# Minibinder variants against an ArnR1-like winged helix-turn-helix protein

The target is an ArnR1-like winged helix-turn-helix domain-containing protein from the TACK group.

Target sequence: MSSREFRPDLYVLARIIEALVNNGTMRRTRLATACGLSYDKFERYLEWMVSRGLVMIDGDGLVRLTRDGERTYEELVLWIKRYVGSLRINRI

Starting binder sequence: MDPEFQRKAVKFLSLVREYKKVKRAKISKKEKIRELGKILDKMIKTAKKIDKFAEQNPLSPLEELIYIFVNQKLDSAKDHFFELVQ

Backbone model:
């Protein structure tokens, strides 16, 4: 199964990012559990996010947001608030 | 974010709002199918314009996430409509 065919769910991406924002660097298994994801589903998301430079895995195997990941998420939240939140159609 | 991408994305979201409004309306199933079909057609056309933009321009990370959101909402509307007309 290739990452090229994988289409992430934005709500799942947001849960992963928010877990990392709130807890900082995390072990993979703890992050998967915190997000309510099976291990195989979590690994697909992790691979996708690493390939886009949103997260990284350090030498000890811990997951953290990159600077680009933090910035992108902050901008997304502001954009959603500005253009979507007033519409009550998005419950991220 | 590129203003052209943003205009198209915001237009798409307004159509999502219209779709949800008609979905919840107290009208006959026949009327819902007719009106939702019109809105879905516009959503598809707008999404194709966003697809064309994405083919011609590299997307910023923010634009990529918004693009995922657009595609996710389009798929949800298609699934709902397909079930409704069966």
């Amino acid at each position: 199964m290739s990452s090229r065919e994988f289409r992430p769910d934005l709500y799942v991406l947001a849960r992963i990012i928010e877990a990392l924002v709130n807890n900082g660097t995390m072990r993979r298994t703890r992050l998967a559990t915190a997000c309510g994801l099976s291990y195989d589903k979590f690994e697909r998301y992790l691979e996708w996010m690493v390939s886009r430079g949103l997260v990284m895995i350090d030498g000890d195997g811990l997951v953290r947001l990159t600077r680009d990941g933090e910035r992108t998420y902050e901008e997304l939240v502001l954009w959603i608030k500005r253009y979507v939140g007033s519409l009550r159609i998005n419950r991220i | 974010m590129d203003p052209e991408f943003q205009r198209k994305a915001v237009k798409f979201l307004s159509l999502v709002r219209e779709y949800k409004k008609v979905k919840r309306a107290k009208i006959s199933k026949k009327e819902k199918i007719r009106e939702l079909g019109k809105i879905l057609d516009k959503m598809i056309k707008t999404a194709k314009k966003i697809d064309k933009f994405a083919e011609q321009n590299p997307l910023s990370p923010l634009e990529e996430l918004i693009y995922i959101f657009v595609n996710q909402k389009l798929d949800s509307a298609k699934d709902h409509f397909f079930e409704l007309v069966q």

All structures and binding effects here are computational predictions, not measurements.

## Design 1: Q72R

Binder Q72, in helix 3, hydrogen-bonds to target D9 and the L10 backbone. In the model, Q72R likely disfavors complex formation relative to the parent sequence (the best design so far, initially the starting binder). Arginine still touches D9 but bonds to the backbone of target R7 and P8, perhaps because it is too long for the original pairing. The mutation is dropped.

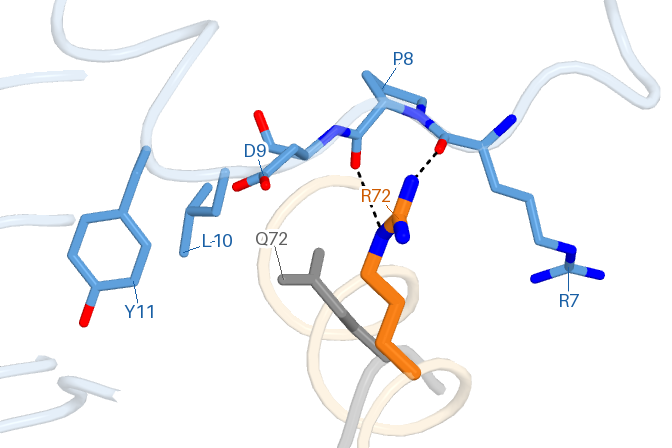
Q72R beside target R7, P8, D9, L10 and Y11, with the old side chain gray, the new one orange and target residues blue. Only one of the repeated predictions is pictured each time, with dashes for its possible hydrogen bonds; the text follows the consensus of the predictions, so the two can differ.

## Design 2: F69S

Binder F69, in helix 3, rests against target L10. Binding-wise, the F69S variant is predicted to be severely impaired and is discarded. The model cannot place it reliably, so its contacts are unknown. A small, polar serine probably cannot replace the ring's hydrophobic packing.

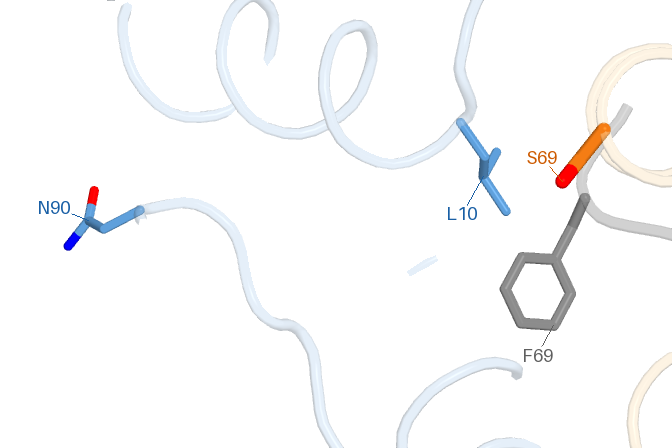
F69S with target L10 and N90.

## Design 3: Q72L

Q72L removes the binder amide that bonds to target D9 and L10. The computed binding call is weaker than for the parent sequence, which stands. Leucine only grazes target L10, Y11 and I89, and its inability to form side-chain hydrogen bonds plausibly explains the loss.

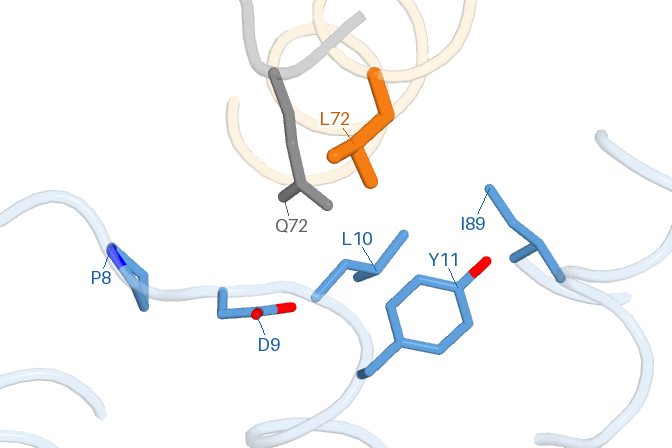
Q72L with target P8, D9, L10, Y11 and I89.

## Design 4: L65I

Binder L65, in helix 3, contacts target L10 and L76. L65I is predicted to leave complex formation essentially unaffected and is not adopted. Isoleucine meets target L13, W48 and L76, while binder Q72 loses target D9. Similar size and hydrophobicity may make the two side chains interchangeable here.

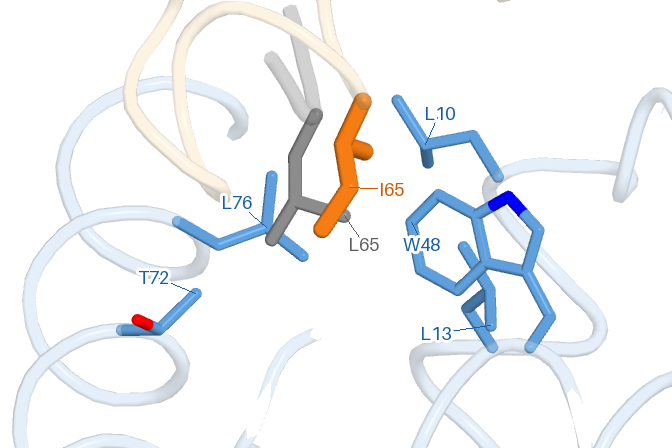
L65I among target L10, L13, W48, T72 and L76.

## Design 5: L62Y

Binder L62, early in helix 3, lies against target E75 and L76. Predicted binding of the L62Y variant is greatly impaired, so leucine stays. No dependable bound arrangement emerges, and the tyrosine may be too bulky or too polar for this site.

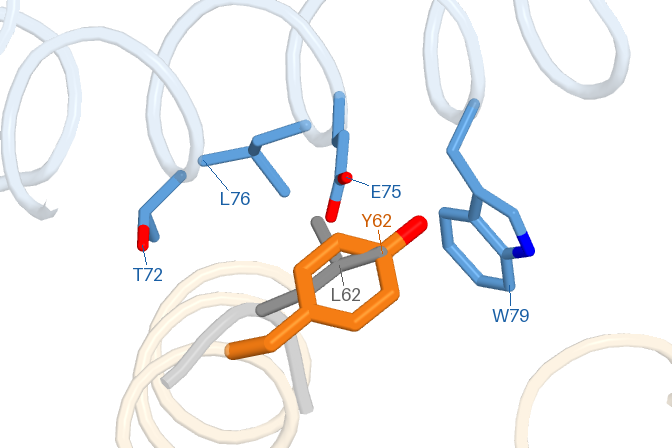
L62Y with target T72, E75, L76 and W79.

## Design 6: L65P

L65P replaces the binder leucine touching target L10 and L76. Binding is computed as weakened relative to the parent sequence, which is retained. Proline reaches target L10, L13 and W48, but binder I68 loses target W48, and binder Q72 loses its bond to target D9. Unlike isoleucine, proline lacks a backbone NH and may distort the helix.

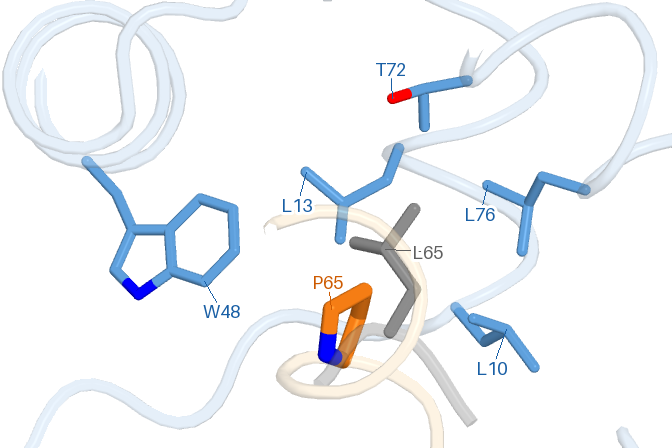
L65P among target L10, L13, W48, T72 and L76.

## Design 7: Q72I

Q72I puts a branched hydrocarbon where the binder bonds to target D9 and L10. The mutation is expected to disfavor complex formation and is dropped. Isoleucine touches target I89 instead. All three replacements lose the bond to the target L10 backbone, which may matter more than the D9 bond that L65I sheds without apparent cost.

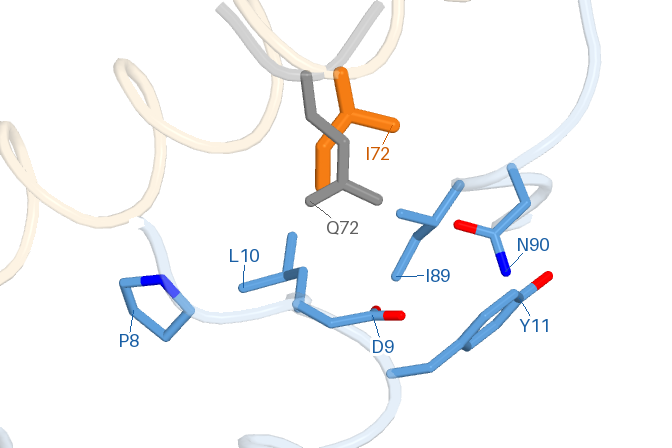
Q72I with target P8, D9, L10, Y11, I89 and N90.

## Design 8: P61L

Binder P61, near the start of helix 3, touches target T72. Binding-wise, the P61L variant is predicted to be improved and becomes the parent sequence. Leucine keeps T72 and adds target R52 and L54, probably burying surface that the compact proline ring cannot reach.

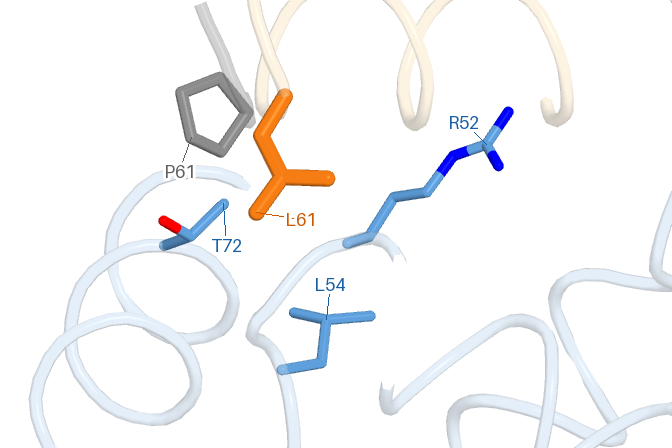
P61L with target R52, L54 and T72.

## Design 9: E64D

Binder E64, in helix 3, forms a salt bridge with target R52 and leans on W48. The computed binding call for E64D is about level with the parent sequence, so glutamate stays. The shorter aspartate loses W48 but keeps the salt bridge, suggesting that charge matters more than length.

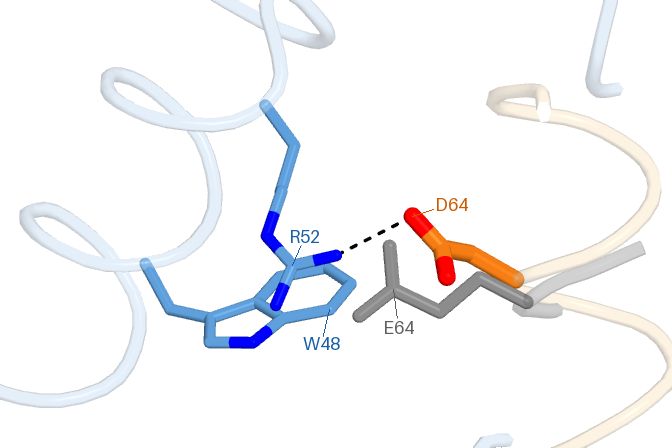
E64D beside target W48 and R52.

## Design 10: L62T

L62T replaces the binder leucine lying against target E75 and L76. It is predicted to strongly disfavor complex formation and is discarded. Threonine hydrogen-bonds to E75 but loses L76, and binder helix 1 sheds contacts too. Together with L62Y, this suggests a need for a medium-sized nonpolar side chain.

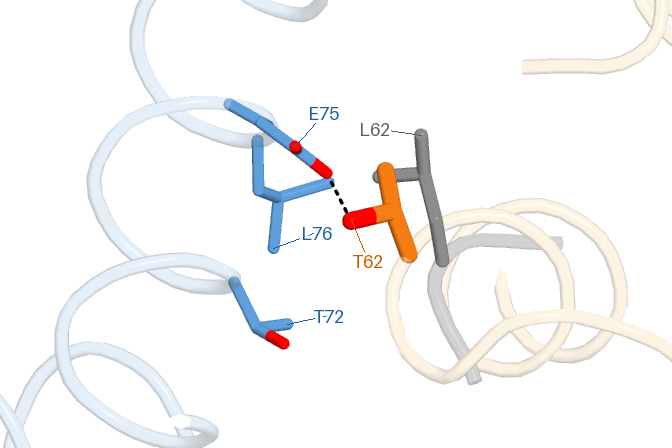
L62T with target T72, E75 and L76.

## Design 11: I66Y

Binder I66, in helix 3, sits against target W79. Modelled binding of the I66Y variant is severely impaired, so isoleucine stays. Tyrosine touches both target L76 and W79, but binder Q6 loses its bond to W79, and binder V16 and K20 lose target L87. The larger ring may push helix 1 out of position.

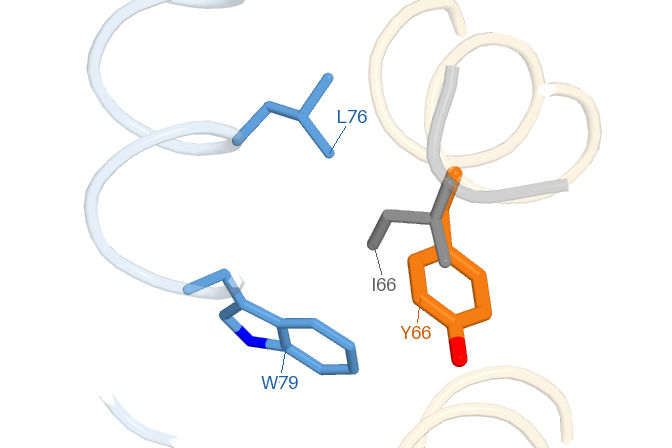
I66Y beside target L76 and W79.

## Design 12: K73F

Binder K73, in helix 3, hydrogen-bonds to target Y11 and touches L87. The computed binding call for K73F is improved relative to the parent sequence, and the mutation joins P61L. Phenylalanine makes no consistent target contact, so its own interactions do not explain the gain. New packing elsewhere, including binder V16 on target V84 and binder L62 on target T72, may contribute.

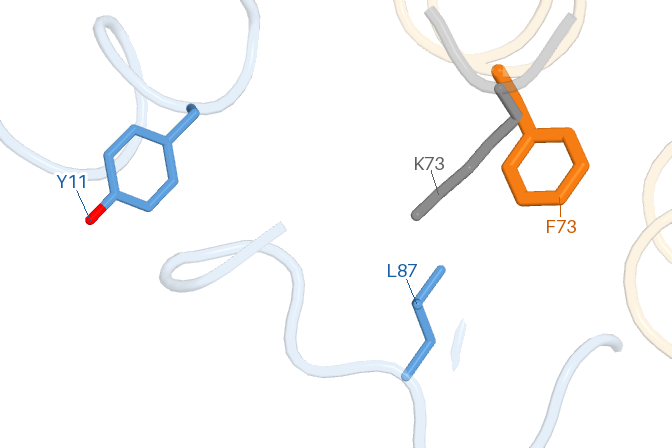
K73F with target Y11 and L87.

## Design 13: A9V

Binder A9, in helix 1, lies against target W79. In the model, A9V likely disfavors complex formation, and it is dropped. Valine still touches W79, but binder Q6 and V10 no longer rest on that ring. The added bulk may hold these neighbors away.

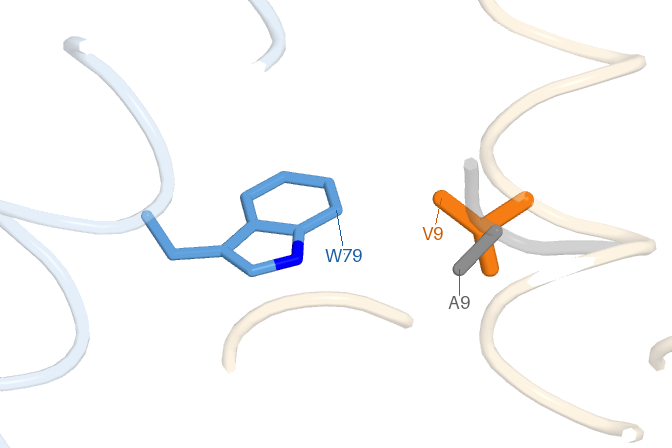
A9V beside target W79.

## Design 14: A9Y

A9Y puts an aromatic ring where the binder's methyl group meets target W79. Binding-wise, the variant is predicted to be greatly impaired, so alanine stays. Tyrosine keeps W79, but binder I66 loses it and binder L13 loses target V84. The penalty grows from valine to tyrosine, consistent with crowding.

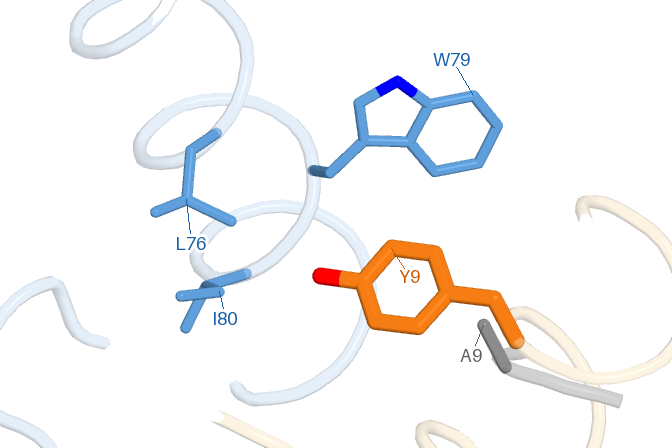
A9Y with target L76, W79 and I80.

## Design 15: L13A

Binder L13, in helix 1, contacts target W79, Y83 and V84. With L13A, computed binding improves on the parent sequence, and the mutation is carried forward. Alanine keeps W79 and Y83, and binder Q6 regains hydrogen bonds to both. The smaller side chain may let helix 1 settle better against these rings.

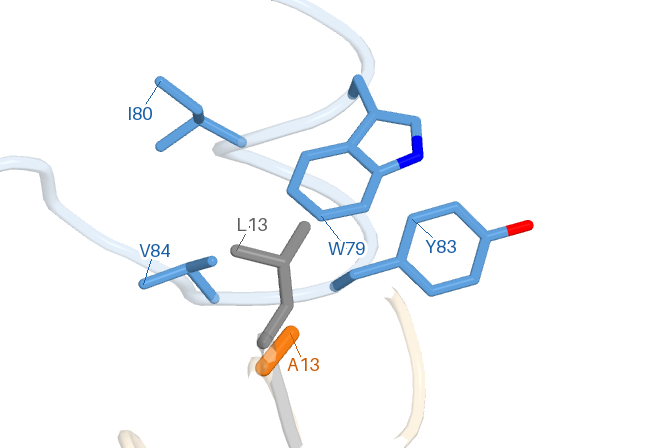
L13A with target W79, I80, Y83 and V84.

## Design 16: R17G

Binder R17, in helix 1, bonds to the target Y83 backbone and touches V84. R17G is predicted to leave complex formation largely unaffected and is not adopted. Glycine has no lasting target contact, suggesting that the arginine's interactions contribute little overall.

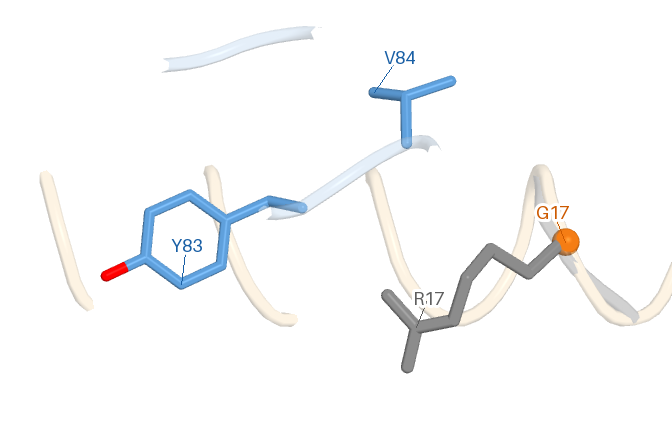
R17G beside target Y83 and V84.

## The P61L, K73F and L13A combination

The best design carries these three mutations and is predicted to bind far better than the starting binder, with a confidently modelled interface.

Final binder sequence: MDPEFQRKAVKFASLVREYKKVKRAKISKKEKIRELGKILDKMIKTAKKIDKFAEQNPLSLLEELIYIFVNQFLDSAKDHFFELVQ

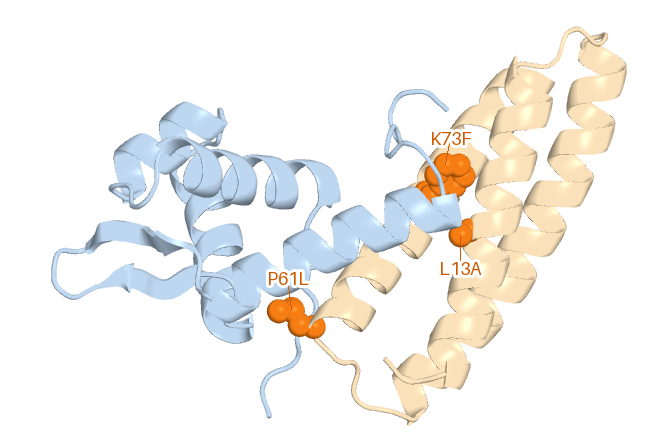
The whole final complex, with the target pale blue, the binder pale orange and the side chains changed by L13A, P61L and K73F as orange spheres.

## What the target wants from a binder

The predictions favor hydrophobic side chains of fitting size along binder helix 3. Leucine at 61 reaches target R52, L54 and T72, while leucine at 62 covers target E75 and L76. Binder I66 suits target W79, binder F69 suits target L10, and position 65 accepts leucine or isoleucine. Phenylalanine is favored over lysine at 73 and touches target I92 in the final model, though the cause of its benefit is uncertain.

Among polar contacts, the predictions favor binder Q72 facing target D9 and the L10 backbone. Either acidic residue at binder 64 can pair with target R52. On helix 1, alanine is favored at 9 and 13, facing the surface formed by target W79 and Y83, while binder R17 appears dispensable.

The changes to avoid in the binder, by these predictions, are added bulk at 9, tyrosine at 62 or 66, small polar residues at 62 or 69, proline at 65, and loss of the amide at 72.